The surface of Phage Tail Protein X that this minibinder covers is built from helices and their connecting loops. It offers a polar patch of aspartates and threonines, hydrophobic side chains, and exposed backbone groups available for hydrogen bonding.

Target sequence: MTQEIIAQEGETLDAALWRVLRRTDIAPQVLEANAQLARLPIKLPAGARILVPDLPEPPVQSIVRLWG

Starting binder, 93 residues: SFREPLIEALKEYGPEDPRKLGRRIAERLPTPQAILAMAHYAAHYLAREMPDEYSDDQILEIVREIGRQALKKEGEPEEAFNFQFIEDIVRNR

In silico complex, binder last:
């Protein structure tokens, strides 16, 4: 089950992922799934479509967390 | 693949000059978008796999430089790259 994020004007890929999903660990996977983004400016135009690949429903303990 | 360019740079350069390391990591990637994605991959990788070798401040300096290189490669003027959520992620690791 994939979802789609619509970028806001001037938003970077990582900012869009953070805004909608509250995670950025998947930025490489998202970029690979959206090869057309590699040809766009880092600051995306409003309305740019970002296909988020079918991710595991629970993220496997975000690799950035667990400092506790 | 993002792992191999990162590993190659880490084999050649340590944490003593984080800005140089960030530039060397960024130069291994072909597009500004890939360099931006690498900033996040590197932050997560260094924090998880090399916590005794890289301090939080070193990781952030590396990642900030990668982001600066992405803007430079795109030809953008010096707009500040927004790192606030990356900084929160690294400092709370």
């Amino acid at each position: 089950m994939t979802q789609e994020i619509i970028a806001q004007e001037g938003e970077t890929l990582d900012a869009a992922l953070w805004r909608v999903l509250r995670r950025t660990d998947i930025a490489p996977q998202v970029l690979e799934a959206n090869a057309q983004l590699a040809r766009l400016p880092i600051k995306l135009p409003a309305g740019a479509r970002i296909l988020v690949p079918d991710l595991p429903e629970p993220p496997v303990q975000s690799i950035v967390r667990l400092w506790g | 693949s993002f792992r191999e360019p990162l590993i190659e740079a880490l084999k050649e350069y340590g944490p003593e000059d984080p800005r140089k390391l960030g530039r060397r990591i960024a130069e291994r990637l072909p597009t500004p978008q890939a360099i931006l994605a690498m900033a996040h991959y590197a932050a997560h990788y260094l924090a998880r796999e090399m916590p005794d070798e890289y301090s939080d401040d070193q990781i952030l300096e590396i990642v900030r430089e990668i982001g600066r290189q992405a803007l430079k490669k795109e030809g953008e003027p010096e707009e500040a790259f927004n790192f606030q959520f990356i900084e929160d992620i690294v400092r709370n690791r």

Every structure and effect described here is predicted, and none rests on a binding measurement. Each trial modifies the working design, meaning the best so far, and is compared with it.

Trial 1 makes the substitution Ser1Ala at the binder's N-terminus, where serine has no consistent contact with the target. Computed binding is essentially unchanged, and serine stays. Alanine only grazes target Glu32, probably too lightly to matter.

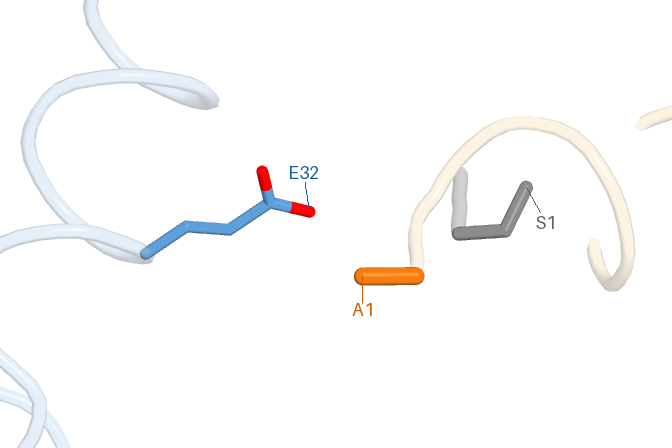
Ser1Ala, with the old side chain in gray, the new one in orange and target Glu32 in blue. Each close-up shows one of several predicted models, with close polar atoms joined by dashes; the text counts only contacts that most of the models share.

Trial 2 introduces His40Asn in binder helix 3, where histidine lies against target Asp14 and Thr24 and hydrogen-bonds to both. Computed binding goes up, and Asn40 joins the working design. Asparagine keeps both partners, while binder Gln33 and His44 gain hydrogen bonds and binder Leu36 reaches target Ile42. The smaller amide may let the helix settle more closely.

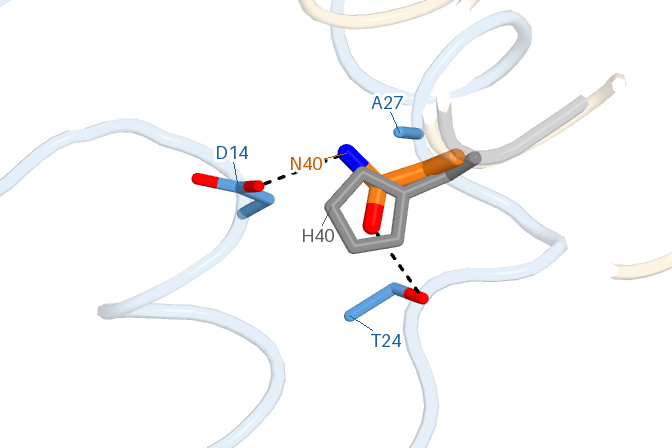
His40Asn beside target Asp14, Thr24 and Ala27.

In trial 3, Phe85Pro replaces a ring in binder helix 5 that touches target Asp14, Ala15, Trp18 and Thr24. The variant is expected to be a weaker binder and is set aside. Proline reaches only Trp18, which suggests a cost for leaving the area around Asp14 less covered.

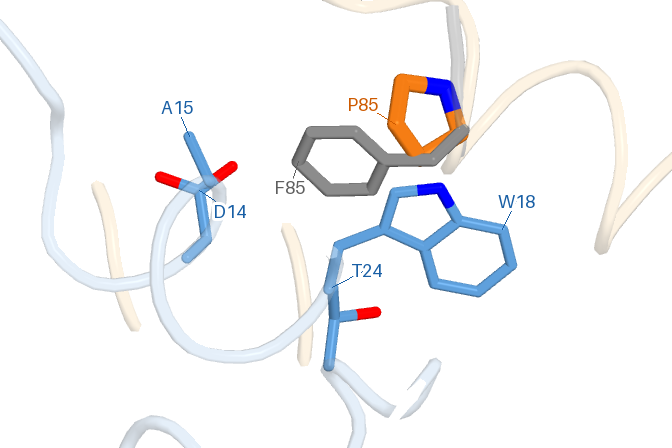
Phe85Pro with target Asp14, Ala15, Trp18 and Thr24.

Trial 4 combines Thr31Lys/Gln33Arg. Thr31, in a binder loop, brushes target Ala38. Gln33, in helix 3, nestles among target Leu31, Leu37, Ala38 and Ile42 and hydrogen-bonds to the backbone of Leu37, Leu40 and Pro41. Computed binding goes down sharply, and the pair is dropped. The binder cannot be placed reliably, so its new contacts are unknown. Arginine may fit poorly in the glutamine's niche, but neither substitution can be blamed alone.

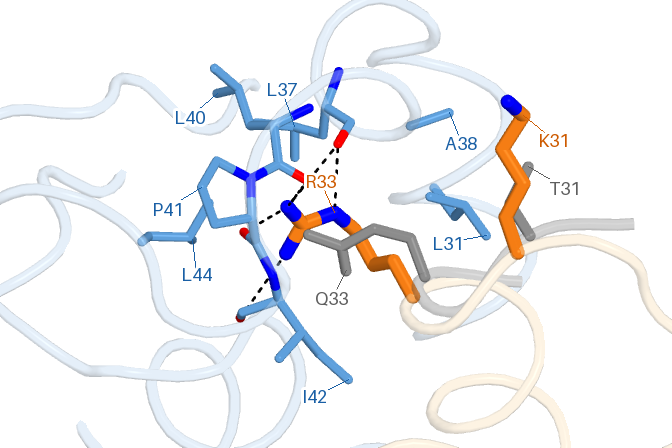
Thr31Lys/Gln33Arg with target residues including Leu31, Leu37, Ala38 and Pro41.

Trial 5 tests Glu74Val in binder helix 4. The glutamate rests on target Pro41 and Ile42 and hydrogen-bonds to the Ile42 backbone. The substitution is expected to reduce affinity and is not kept. Valine retains only the packing against Ile42, so a short, nonpolar side chain seems a poor match for this target loop.

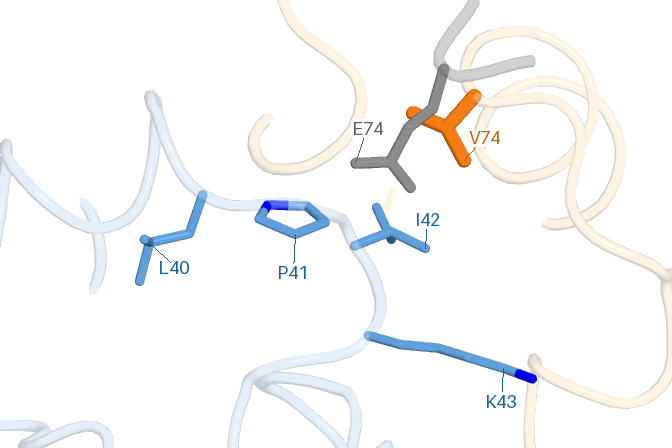
Glu74Val next to target Leu40, Pro41, Ile42 and Lys43.

Trial 6 makes His44Tyr in binder helix 3, where histidine touches target Asp25 and hydrogen-bonds to its backbone and to target Thr24. The result is expected to be a stronger binder and becomes the working design. Tyrosine lies across both residues and bonds to the Thr24 backbone, while binder Arg48 gains a salt bridge to Asp25. The larger ring probably covers this loop more fully.

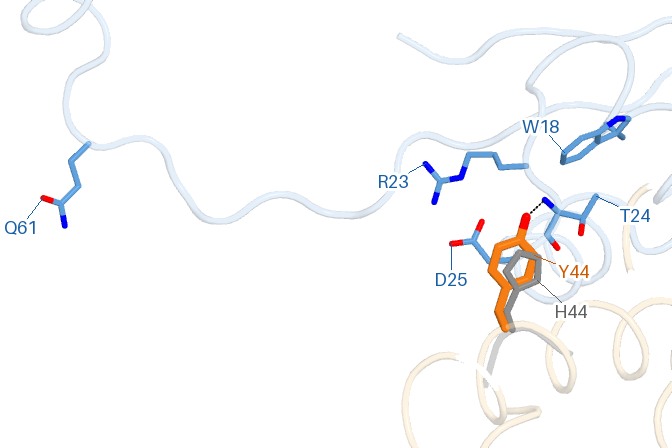
His44Tyr with target residues including Arg23, Thr24 and Asp25.

Trial 7, Glu74Arg, replaces the glutamate that meets target Pro41 and bonds to the Ile42 backbone. Computed binding stays about level, so Glu74 remains. Arginine touches Ile42 without the hydrogen bond. That bond and the negative charge both appear dispensable when another long, polar side chain takes over.

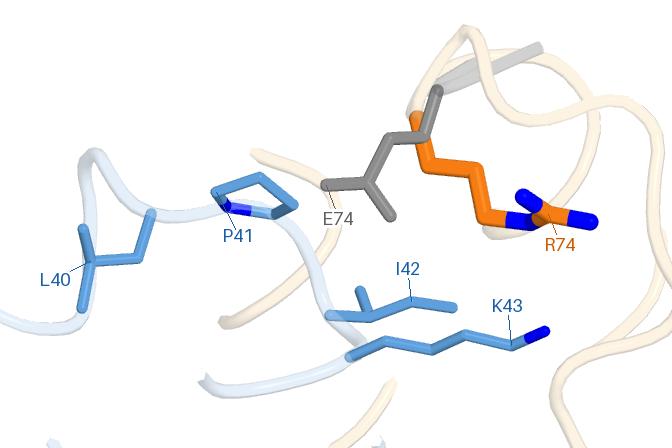
Glu74Arg alongside target Leu40, Pro41, Ile42 and Lys43.

Trial 8 pairs Phe81Tyr/Phe85Pro. Phe81, in a binder loop, only skims target Asp14, while Phe85 covers target Asp14, Ala15, Trp18 and Thr24. Together the substitutions are expected to enhance affinity, and both are carried forward. Tyr81 sits against target Thr12 and Asp14 and hydrogen-bonds to the latter. Pro85 touches only Trp18, and the salt bridge from binder Arg48 is lost. Since Phe85Pro alone is unfavorable in an earlier working design, the tyrosine is the likely source of the gain, although whether it needs the proline is untested.

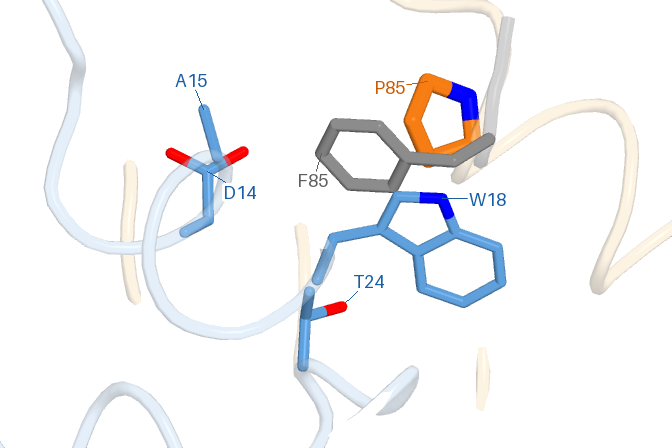
The Phe85Pro substitution of trial 8, with target Asp14, Ala15, Trp18 and Thr24.

In trial 9, Tyr41Lys changes a residue of binder helix 3 that leans on target Pro28. Computed binding goes down steeply, and tyrosine is retained. Lysine still reaches Pro28, but the binder shifts and its Phe2 loses target Gln29. Aromatic faces stack well on proline rings, an arrangement that a flexible, charged chain probably cannot reproduce.

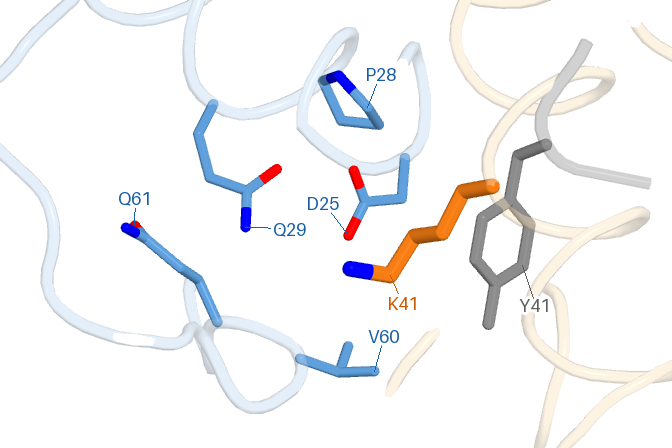
Tyr41Lys with target residues including Asp25, Pro28 and Gln29.

Trial 10 places Pro32Tyr at the start of binder helix 3, where proline makes only glancing contact with target Ile42. This variant is expected to be a much weaker binder and is discarded. Tyrosine meets target Pro41 and Ile42 and bonds to the Leu40 backbone, but the binder moves and its Gln33 loses Ile42. The added bulk may disturb that neighbor's fit.

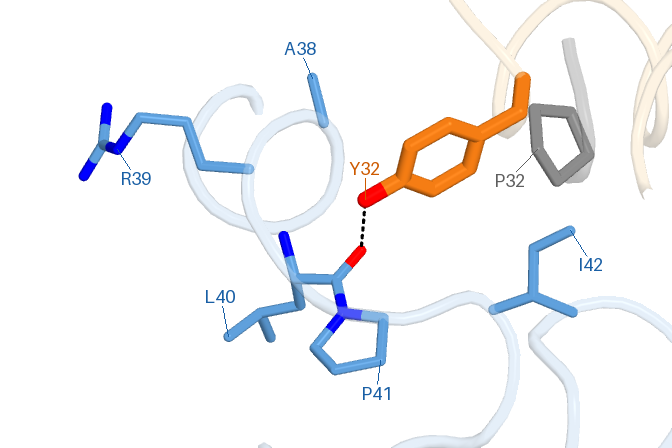
Pro32Tyr by the target segment from Ala38 to Ile42.

Trial 11 tries Tyr41Leu, again replacing the ring that rests on target Pro28. It is expected to reduce affinity greatly and is not adopted. Leucine keeps a Pro28 contact, yet binder Phe2 again loses target Gln29. Taken with the lysine result, this suggests that the position needs tyrosine's size or flat shape, beyond simple hydrophobicity.

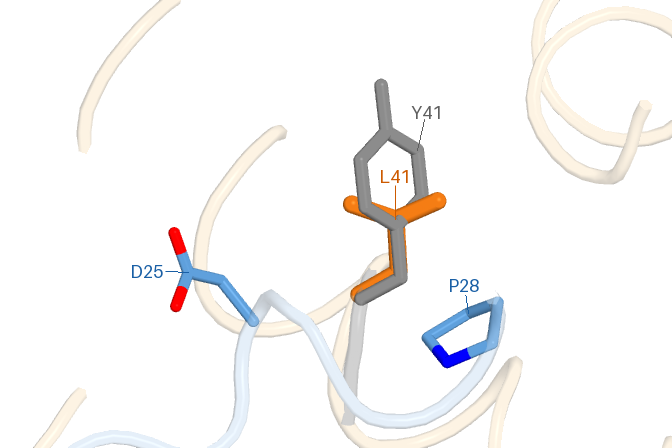
Tyr41Leu near target Asp25 and Pro28.

Trial 12 makes Tyr44Leu/Tyr81Phe. In the working design, Tyr44 spans target Arg23, Thr24 and Asp25 and bonds to the Thr24 backbone, while Tyr81 touches target Thr12 and bonds to Asp14. Computed binding goes down by a wide margin, so both tyrosines stay. Leu44 reaches only Asp25, Phe81 keeps its packing without the hydrogen bond, and the binder is displaced. Losing polar anchors plausibly matters, but the two effects cannot be separated.

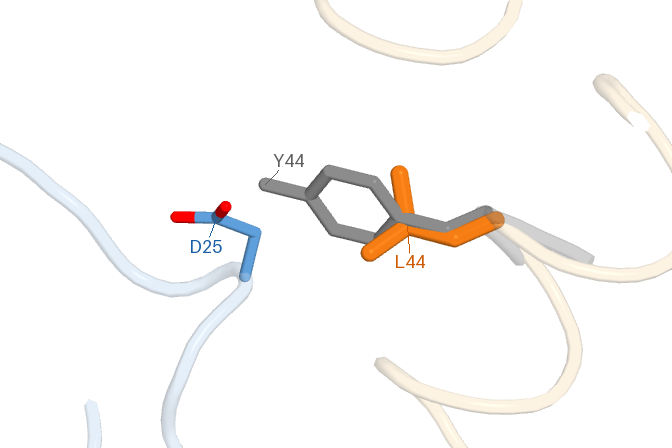
Tyr44Leu with target Asp25, the old binder overlaid on the new pose.

Trial 13, Gln33Trp, exchanges the glutamine that bonds to the backbone of target Leu37, Leu40 and Pro41 amid hydrophobic side chains. The variant is expected to be a far weaker binder and is rejected. Tryptophan reaches further, to target Leu13 and Leu44, but gives up the Pro41 hydrogen bond. The binder also shifts, and its Leu36 leaves target Ile42. A precise polar fit seems to count for more here than extra hydrophobic contact.

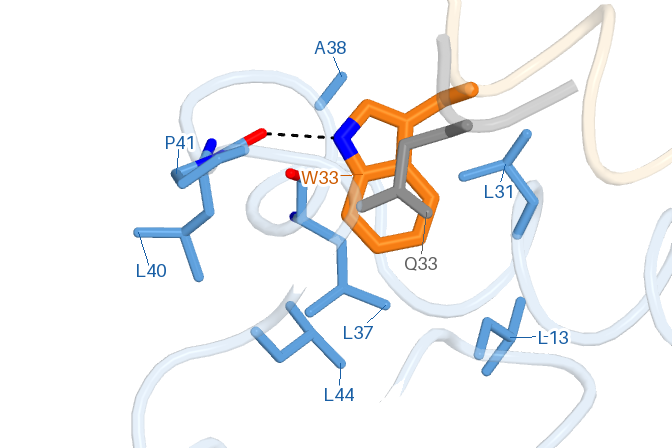
Gln33Trp among target residues including Leu13, Leu31, Leu37, Pro41 and Leu44.

Trial 14 introduces Arg3Val in binder helix 1, where arginine lightly brushes target Trp67. Computed binding goes down, and Arg3 is kept. Valine has no lasting target contact, and so small a change in contacts does not readily explain the result.

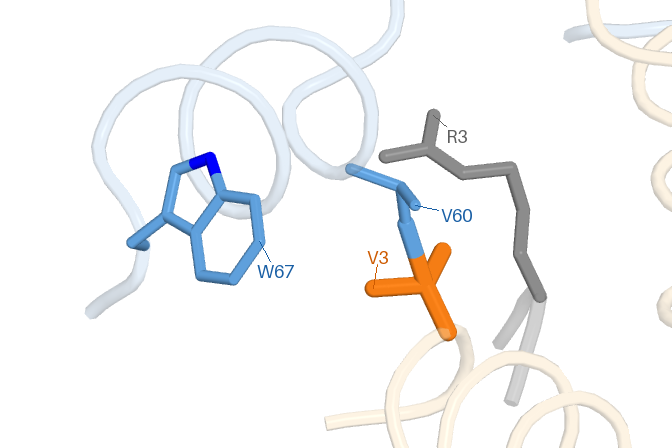
Arg3Val with target Val60 and Trp67.

In trial 15, Glu74Met replaces the glutamate lying against target Pro41 and Ile42. The substitution is expected to reduce affinity, leaving the working design as it is. Methionine touches both residues but lacks the bond to the Ile42 backbone. Arginine also lacks it at no evident cost, so lost polarity may be the better explanation for both methionine and valine.

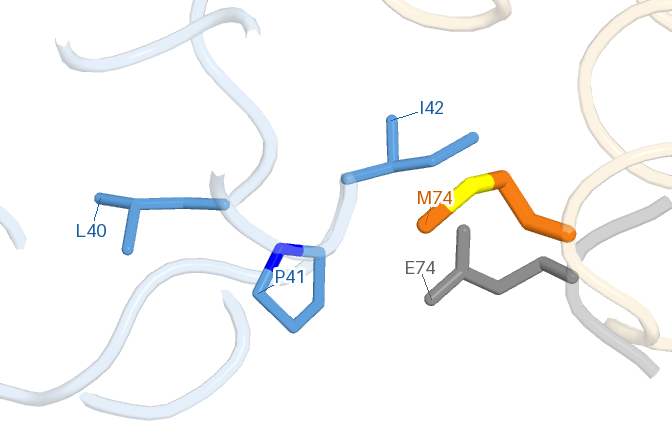
Glu74Met beside target Leu40, Pro41 and Ile42.

Trial 16 tests Pro32Phe at the proline that just reaches target Ile42. Computed binding goes down markedly, and proline stays. Phenylalanine lies on target Leu40, Pro41 and Ile42, while binder Gln33 loses its packing against Leu37 and Ile42. As with tyrosine, the ring may crowd Gln33, and proline's rigidity at the start of the helix may also be missed.

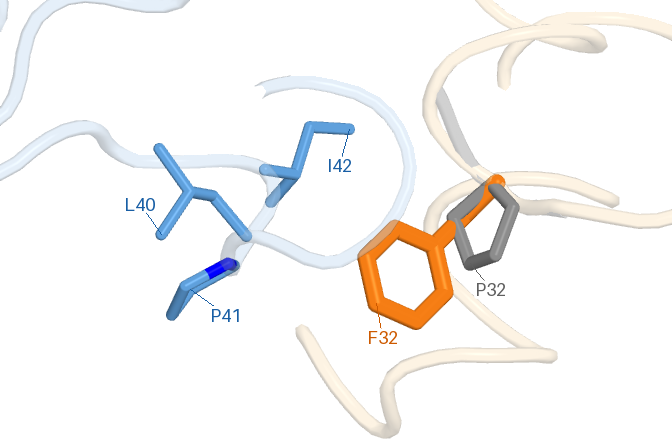
Pro32Phe with target Leu40, Pro41 and Ile42, the old binder overlaid on the new pose.

The best design overall comes from trial 8 and carries His40Asn/His44Tyr/Phe81Tyr/Phe85Pro. It is expected to be a much stronger binder than the starting design, and its interface is predicted with confidence.

Final sequence: SFREPLIEALKEYGPEDPRKLGRRIAERLPTPQAILAMANYAAYYLAREMPDEYSDDQILEIVREIGRQALKKEGEPEEAYNFQPIEDIVRNR

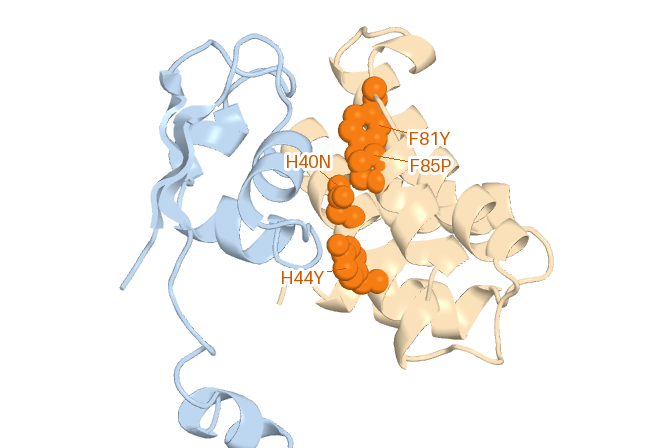
The final complex, with the target in pale blue, the binder in pale orange and the substituted side chains as orange spheres.

Against this target, the predictions favor an interface centered on binder helix 3. There, Gln33 supplies an amide for the target's exposed backbone, and a compact Asn40 bonds to target Asp14 and Thr24. Tyr41 lays a ring on target Pro28, and Tyr44 covers the target loop from Arg23 to Asp25. Beyond that helix, they favor Tyr81 bonding to target Asp14, in combination with Pro85 on target Trp18, and a long, charged side chain at binder position 74 against target Ile42.

The predictions argue against aromatic bulk at binder positions 32 and 33, even where it adds contacts. They also disfavor lysine or leucine at 41, nonpolar replacements at 74, valine at 3, proline at 85 without Tyr81, and removing the tyrosines at 44 and 81 together.